User: The target is a DinB superfamily protein from Sphingobacteriaceae.

Target sequence: MKDQHNTYIFRHIRTAILAFTEALTLKQLNEIPTGFNNNIIWNLGHLVATDQRILYIRSGLQPPVSSEFIGKYQKGTKPEFLIEEKEAIEIKRLLLWSVDRLEEDYNNKIFVNYEEWTTPYGNTISTFEEALAFLPFHEGLHRGAIIALKRHL

Starting binder: DDDDFSEEEFKEILKEFSELYKEFAKKAREEGATTKEELLEVLFEFMEEYEDDEEDYNLYASFGFIYFIINQYVSGKIKSLDDVDDDGSFLER

The two are predicted to dock like this:
């Protein structure tokens, strides 16, 4: 297994999510359909915020994505304001940029220690490799949320 | 609802992915793959078989699930690739 293949699935999922949402307008990205507590643009930002927390913060590292961004989209947040076009473009840029940066950081071997945690599903993530393996699955779960949101637009 | 799924929601998602996972597990058994490297080779070959599917989004989420299970198996958190049940009980160990 080559190091660049460790992020292959991760990058492909994000590319597919971007393609799936490409035709959506800013209004649609911001829409919170009846019965939902968030929107598509929040889910896109959440994917970035989650990988930064689970991979970098849990490794005792300063995430390359700003703390302001992470605080806006991390677990427990929700859309409180309409997102302007500039921010939507930035979120979409970060979705791929963060994978590029992760691949670089992984190849530079900066992930040395990992703070263990247990997911809401009951499984324990004890190492960086386990965290890296968990994220594509977590992103697949949020893909389901995005599809459901899109169906109600 | 916003960023994490309950145990019950997780089990519903597992049912959605189970058909593709079972195809992967069958292929892995047929090839005698047991090490992380061997299982990942099987996964990448498996992904190539679906390269042109229009539902790539669903497909790659399922591959993410399979990749996660490979790591659980290799780390010893599950004992067999056949222990992945639709109800998610294999994760409670």
């Amino acid at each position: 297994m080559k190091d660049q293949h460790n992020t292959y699935i991760f990058r492909h999922i994000r590319t597919a999510i971007l393609a799936f949402t490409e035709a959506l307008t800013l209004k649609q990205l911001n829409e919170i359909p009846t019965g939902f507590n968030n929107n598509i643009i929040w889910n896109l930002g959440h994917l970035v915020a989650t990988d930064q927390r689970i991979l970098y913060i849990r490794s005792g590292l300063q995430p390359p994505v700003s703390s302001e961004f992470i605080g806006k989209y991390q677990k427990g947040t929700k859309p409180e304001f309409l997102i302007e076009e500039k921010e939507a473009i930035e979120i979409k840029r970060l979705l791929l940029w963060s994978v590029d940066r992760l691949e670089e950081d992984y190849n530079n071997k900066i992930f040395v220690n990992y703070e263990e945690w247990t997911t809401p599903y009951g499984n324990t993530i004890s190492t960086f490799e386990e965290a890296l393996a968990f994220l594509p699955f977590h992103e697949g779960l949020h893909r389901g949320a995005i599809i459901a949101l899109k169906r109600h637009l | 609802d916003d960023d994490d799924f309950s145990e019950e929601e997780f089990k519903e998602i597992l049912k959605e992915f189970s058909e593709l996972y079972k195809e992967f597990a069958k292929k892995a058994r047929e090839e005698g793959a047991t090490t992380k490297e061997e299982l990942l080779e099987v996964l990448f070959e498996f992904m190539e078989e679906y390269e042109d599917d229009e539902e790539d989004y669903n497909l790659y989420a399922s591959f993410g699930f399979i990749y996660f299970i490979i790591n659980q198996y290799v780390s010893g958190k599950i004992k067999s690739l056949d222990d992945v049940d639709d109800d998610g009980s294999f994760l409670e160990r």

Expert: Every structure and binding effect discussed here is a computer prediction, not a measurement.

User: The first trial is D1S, at a binder loop residue with no steady target contact. Does it leave binding intact?

Expert: Yes, predicted binding is essentially untouched, and the starting design remains the baseline. S1 finds no lasting partner either. Some contacts rearrange elsewhere, but this tip probably contributes little.

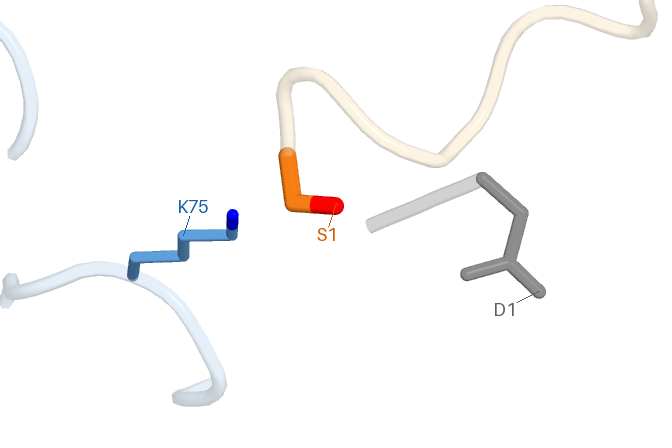
D1S near target K75, with the old binder overlaid on the new pose, the old side chain gray, the new one orange and target residues blue. In every panel, a dashed line is a polar contact in that particular model; the text goes by what most predictions agree on, which may be fewer bonds.

User: Binder loop residue Y57 packs against target A16, I17, R143 and I147, and hydrogen-bonds with R143. Is Y57P a downgrade?

Expert: No, it is a large predicted upgrade and becomes the baseline. The pose shifts, and P57 rests on target I147. The backbones of binder E54 and E55 gain hydrogen bonds to target R143 and R151, while binder N58 lets go of R143. Binder M47 moves from target Y8 to H12. Proline restricts the backbone, so it may set the loop in a shape that fits better.

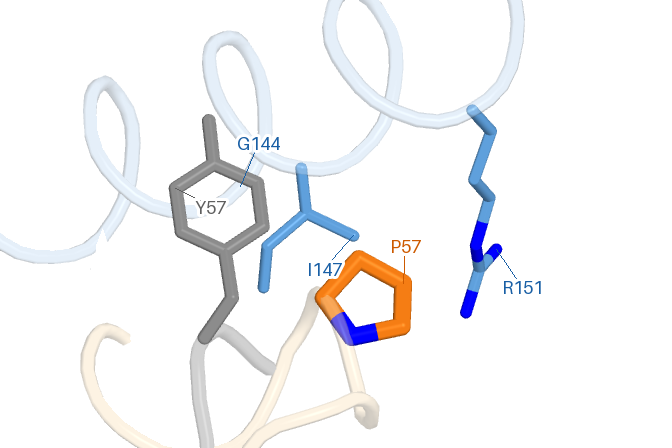
Y57P with target G144, I147 and R151, the old binder overlaid on the new pose.

User: In the binder, F44 in helix 2 lies against target Y8, and loop residue E51 grazes target H12. With F44L+E51Q, does the binder hold on any differently?

Expert: Yes, it is predicted to hold on better, and both swaps join the baseline. L44 reaches target I9 as well as Y8, while Q51 has no steady contact. Leucine may fit this hydrophobic patch better, or shedding a negative charge may help; the trial cannot separate the two.

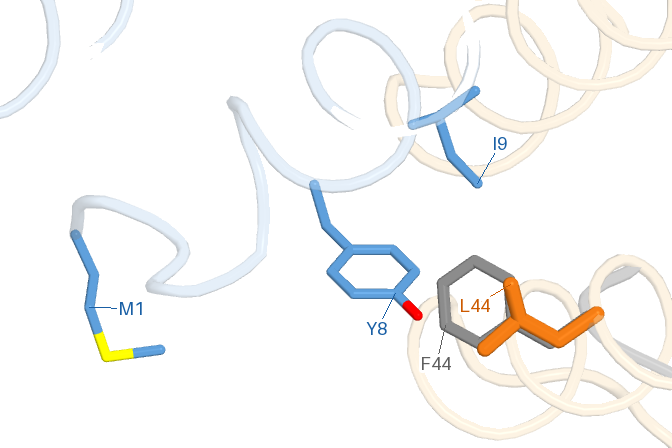
F44L with target M1, Y8 and I9.

User: E16, in binder helix 1, makes no lasting contact with the target. Is E16D worse at binding than the baseline?

Expert: No, it is computed to be equivalent, so the baseline stays. D16 keeps the charge and also sits clear of the target, which likely explains why losing binder L91's contact with target N123 is the only notable change.

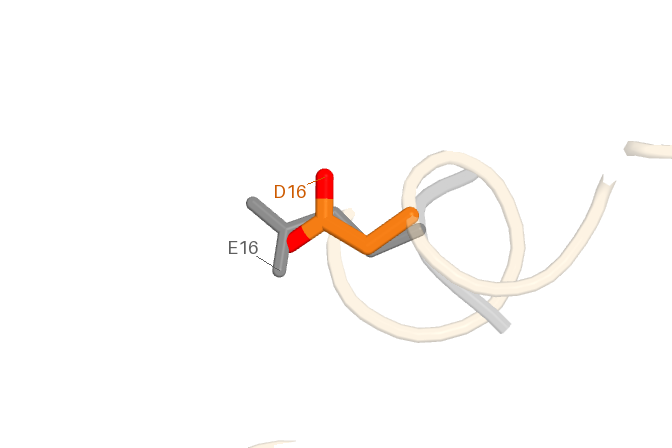
E16D, with no target residue close enough to draw.

User: G64, in binder helix 3, lightly touches target I13, P136 and F137. Does G64D strengthen binding?

Expert: No, predicted binding gets much weaker, and the swap is dropped. No reliable pose emerges. Glycine probably lets the helix lie close to the target, whereas aspartate pushes both bulk and charge into a tight nonpolar spot.

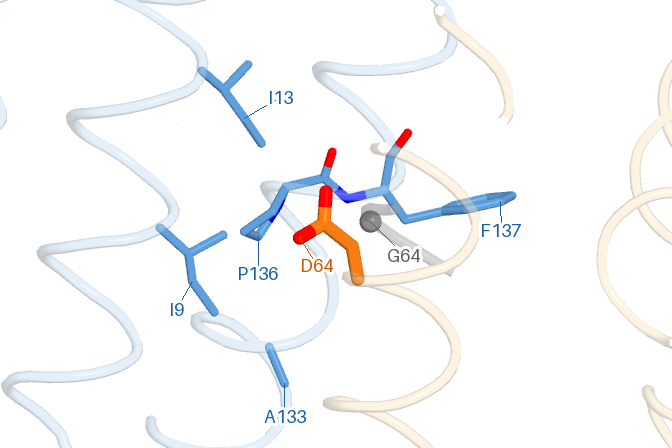
G64D with target I9, I13, A133, P136 and F137.

User: Binder M47, in helix 2, rests on target H12, and the backbone of loop residue E54 bonds to target R143. True or false: M47E+E54A would favor binding.

Expert: False; it is predicted to disfavor binding strongly, and the baseline stands. The complex has no dependable pose to inspect. Glutamate may be a poor substitute for methionine's nonpolar packing, or alanine may unsettle the loop, but neither can be blamed alone.

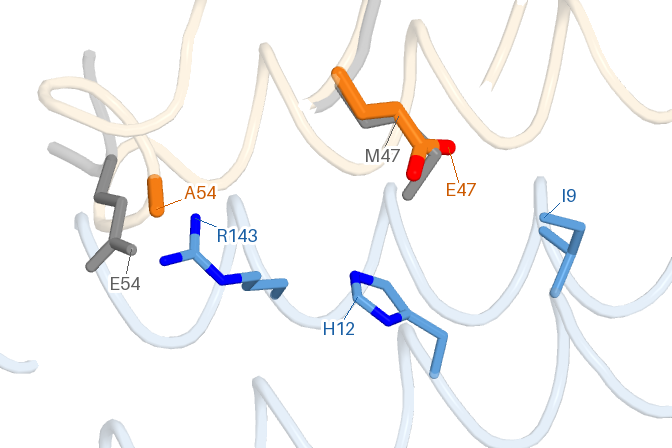
M47E+E54A with target I9, H12 and R143, the variant overlaid on the earlier pose.

User: Binder loop residues F5 and E92 only brush target Y121 and G122, respectively. Does F5L+E92D leave binding intact?

Expert: Yes, it is essentially unchanged in the prediction, and neither swap is kept. L5 skims target Y121 and L141, and D92 still skims G122. Conservative changes at such light contacts probably have little to disturb.

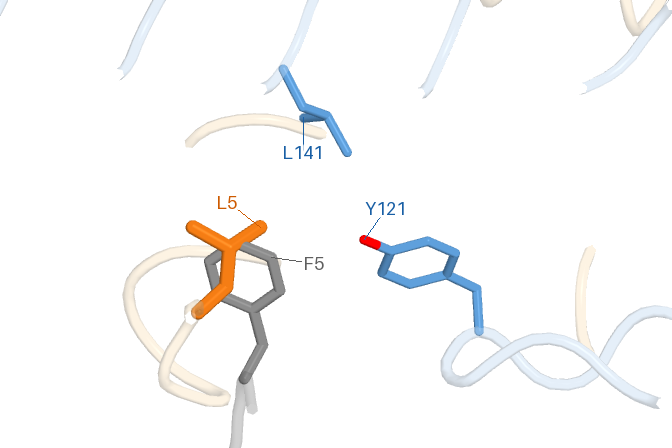
F5L with target Y121 and L141.

User: Binder E54 has that backbone bond to target R143, and A61 in helix 3 nestles against target F137, G140 and L141. Should E54G+A61I count as a downgrade?

Expert: Yes, a large predicted downgrade, so it is discarded. G54 loses the bond, I61 keeps only target G140, and binder P57 comes off target G144. Branched isoleucine may prop the helix away from the surface, and glycine may loosen the loop. Either or both could be responsible.

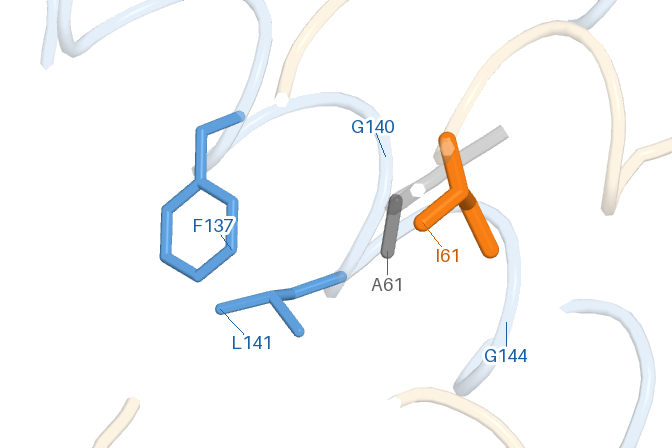
A61I with target F137, G140, L141 and G144.

User: F10, in binder helix 1, packs against target Y121. Does F10Y change the binder's hold?

Expert: Not really; the modelled hold is the same, and F10 stays. Y10 leans on target P120 instead, and binder F90 replaces L91 against target N123. The aromatic ring survives, and there seems to be room for the hydroxyl.

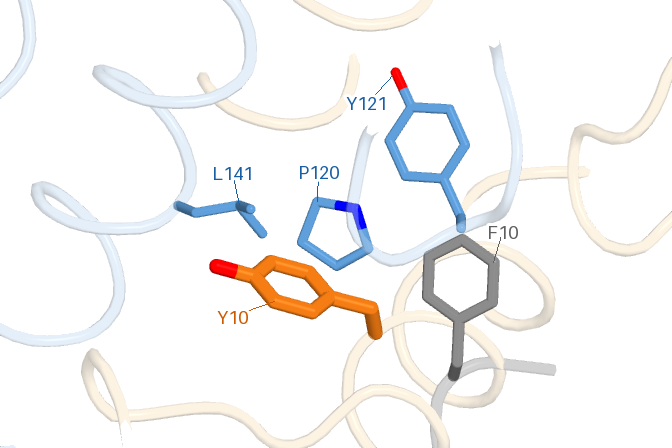
F10Y with target P120, Y121 and L141.

User: In binder helix 3, Y60 lies across target I13, A16 and R143, and N71 touches target A133. Is Y60L+N71M worse than the baseline?

Expert: Yes, it is predicted to be much worse and is set aside. Both new residues keep the old partners. Elsewhere, binder E55 loses target F20 and R151, and binder K36 loses its bond to target N6, though new hydrogen bonds form to target R143 and S126. Leucine may fill the site less well than tyrosine's broad ring, but the contacts do not clearly explain the drop or single out either swap.

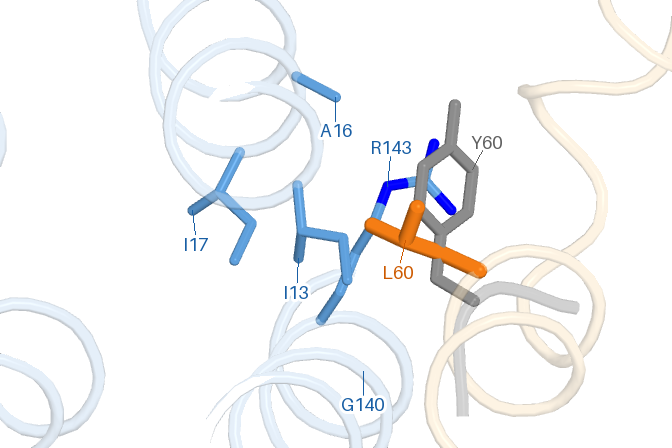
Y60L with target I13, A16, I17, G140 and R143.

User: Binder F5 just grazes target Y121. Does F5L on its own strengthen binding?

Expert: No, predicted binding stays about the same, as does the baseline. L5 grazes the same residue. Together with the paired trial, this suggests that the position does not need an aromatic ring.

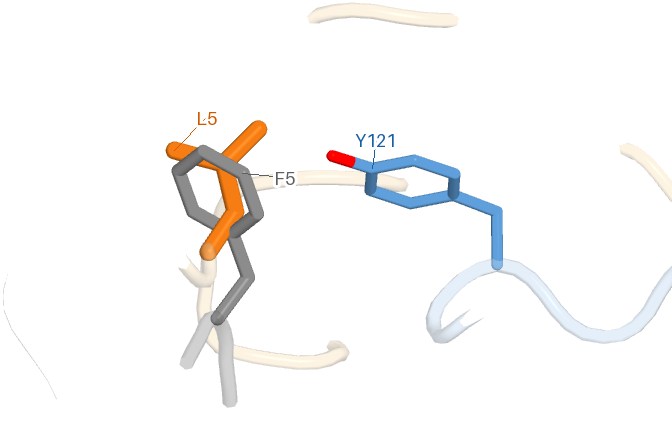
F5L with target Y121.

User: Binder A61 sits against target F137, G140 and L141, and G64 brushes target I13, P136 and F137. True or false: A61M+G64F would favor binding.

Expert: False; the prediction is heavily against it, and both swaps are dropped. No trustworthy pose is found. These positions are about a turn apart on one face of helix 3, and enlarging both probably stops that face from seating, even with hydrophobic side chains.

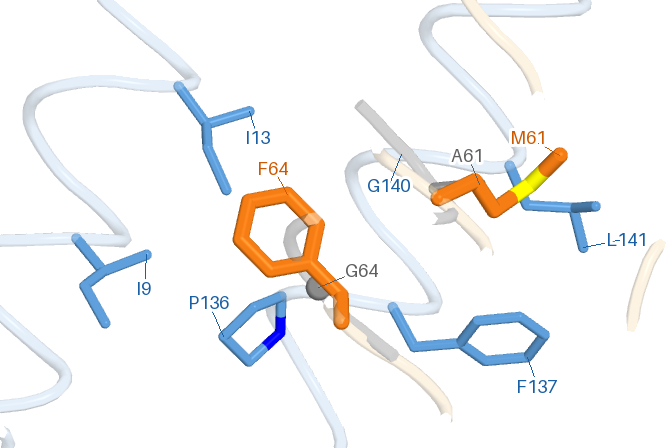
A61M+G64F with target I9, I13, P136, F137, G140 and L141.

User: In the current baseline, binder D1 faintly touches target W42 and G76. Does D1N leave binding intact?

Expert: Yes, computed binding is essentially unaffected, and the baseline holds. N1 brushes target K75 instead. As with serine, the result suggests that the charge at this tip is dispensable.

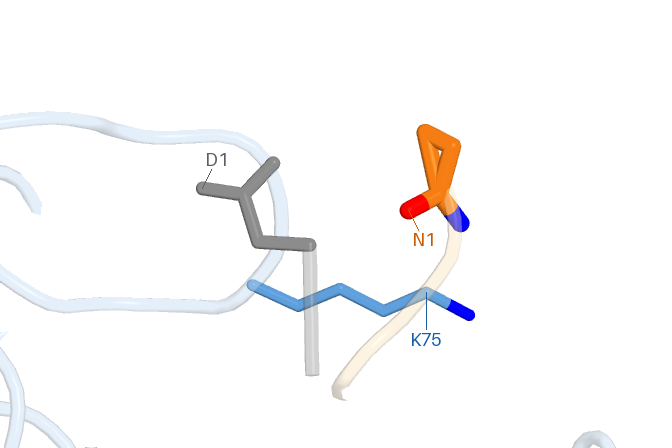
D1N near target K75, the old binder overlaid on the new pose.

User: Binder loop residue D56 makes only light contact with target R143 and I147. Is D56G a downgrade?

Expert: Yes, a predicted downgrade, so D56 stays. G56 has no steady contact, and its neighbors rearrange. Binder E54 loses its backbone bond to target R143, E55 leaves target F20, and P57 leaves target G144. Binder E54 takes over F20, and salt bridges form from binder D52 to target R143 and from E54 to target K150, apparently without compensating. Glycine's flexibility may cost the loop its favorable shape.

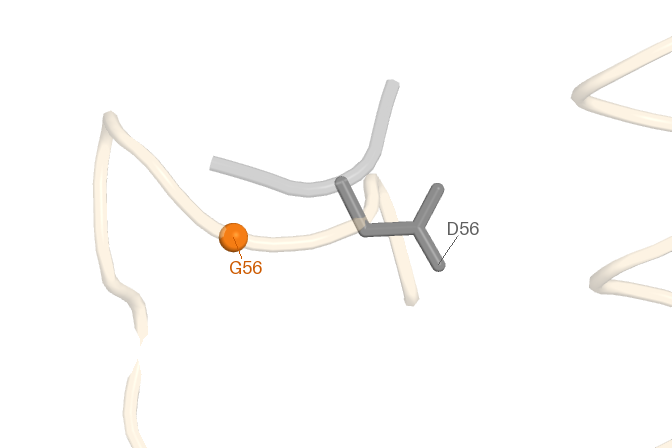
D56G, with no target residue close enough to draw.

User: F17, in binder helix 1, packs against target F137. With F17V, does the binder hold on any differently?

Expert: Yes, it is predicted to hold on better, and F17V enters the baseline. V17 has no steady target contact, so the contacts do not explain the gain. One possibility is that a smaller residue eases crowding around target F137, which binder F10, A61 and F65 all touch in this variant.

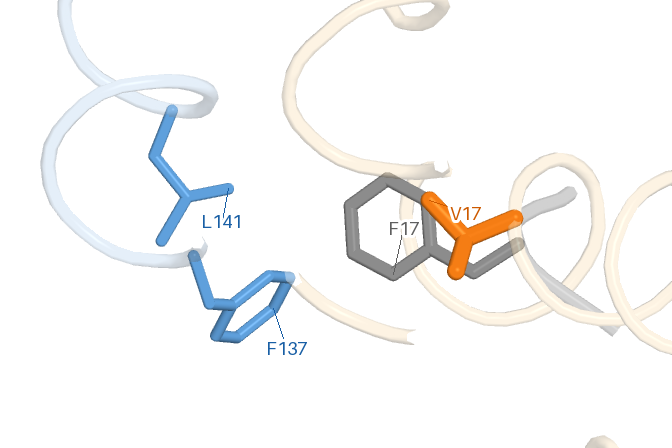
F17V with target F137 and L141.

User: In binder helix 3, G64 skims target I13, P136 and F137, while F68 packs against target I125, A133 and F134. Is G64L+F68Y worse than the baseline?

Expert: Yes, it is computed to be far worse and is not kept. L64 presses on target I13 and P136, and Y68 keeps A133 and F134 but loses I125. Some contacts appear elsewhere, but binder L43 and M47 come off target I9 and H12. Crowding at position 64 would fit the aspartate and phenylalanine trials, although the added hydroxyl at 68 may also suit its nonpolar surroundings poorly.

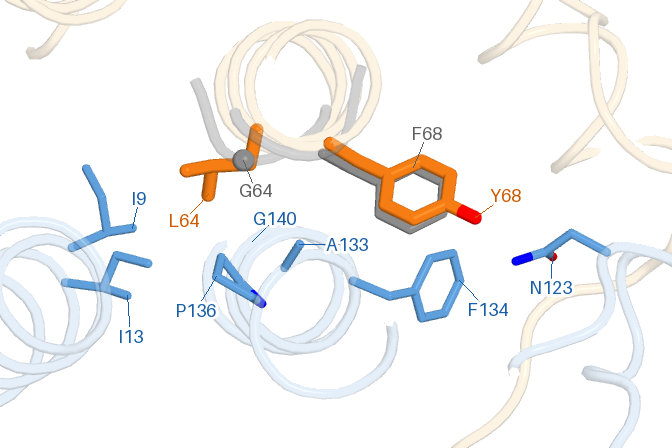
G64L+F68Y with target I9, I13, N123, A133, F134, P136 and G140.

User: Binder D1 now rests on target K75, and F63 in helix 3 barely reaches target I13. Does D1S+F63I strengthen binding?

Expert: No, predicted binding stays about the same, and the baseline is unchanged. S1 loses its contact, and I63 grazes target I9 and I13. Binder F5 and F68 pick up target A145 and N123, while binder L44 leaves target Y8. Both swapped positions seem peripheral.

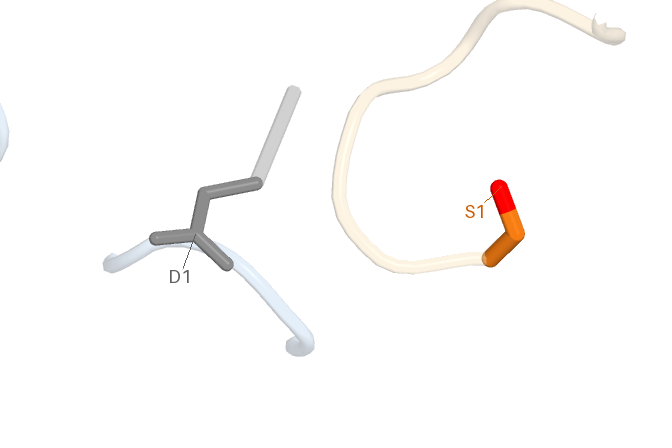
D1S, the old binder overlaid on the new pose, with no target residue close enough to draw.

User: Which design is best overall?

Expert: The one carrying F17V+F44L+E51Q+Y57P. It is predicted to bind far better than the start, and its interface is modelled with confidence.

Its sequence is: DDDDFSEEEFKEILKEVSELYKEFAKKAREEGATTKEELLEVLLEFMEEYQDDEEDPNLYASFGFIYFIINQYVSGKIKSLDDVDDDGSFLER

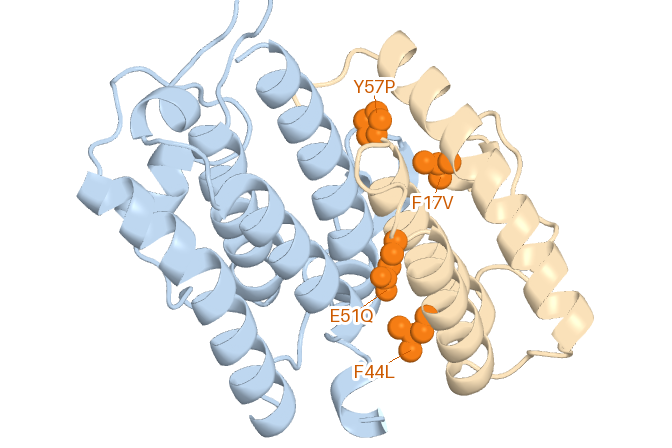
The final complex, with the target pale blue, the binder pale orange and the side chains that differ from the start as orange spheres.

User: What does this target want from a binder?

Expert: The predictions favor a closely seated helix 3, with small residues at binder positions 61 and 64 facing target P136, F137 and G140. Aromatic residues surround them: binder Y60 on target I13, A16 and R143, F65 on F137, Y67 on I9, A133 and P136, and F68 on I125, A133 and F134. These are worth retaining, though none is tested alone.

They also favor nonpolar support from binder L43, L44 and M47 against target I9, Y8 and H12, an aromatic ring at binder position 10 near target Y121, and valine over phenylalanine at binder position 17. The loop before helix 3 does best with P57 against target I147 and D56 retained, while the backbones of binder E54 and E55 bond to target R143 and R151. Binder positions 1, 5, 16, 63 and 92 tolerate the swaps tried, without predicted gain.

The clearest things to avoid are aspartate at binder position 64 and glycine at 56. On the weaker evidence of paired swaps, the predictions also discourage bulk at 61 or 64, a charge at 47, replacing E54, and the Y60L+N71M combination.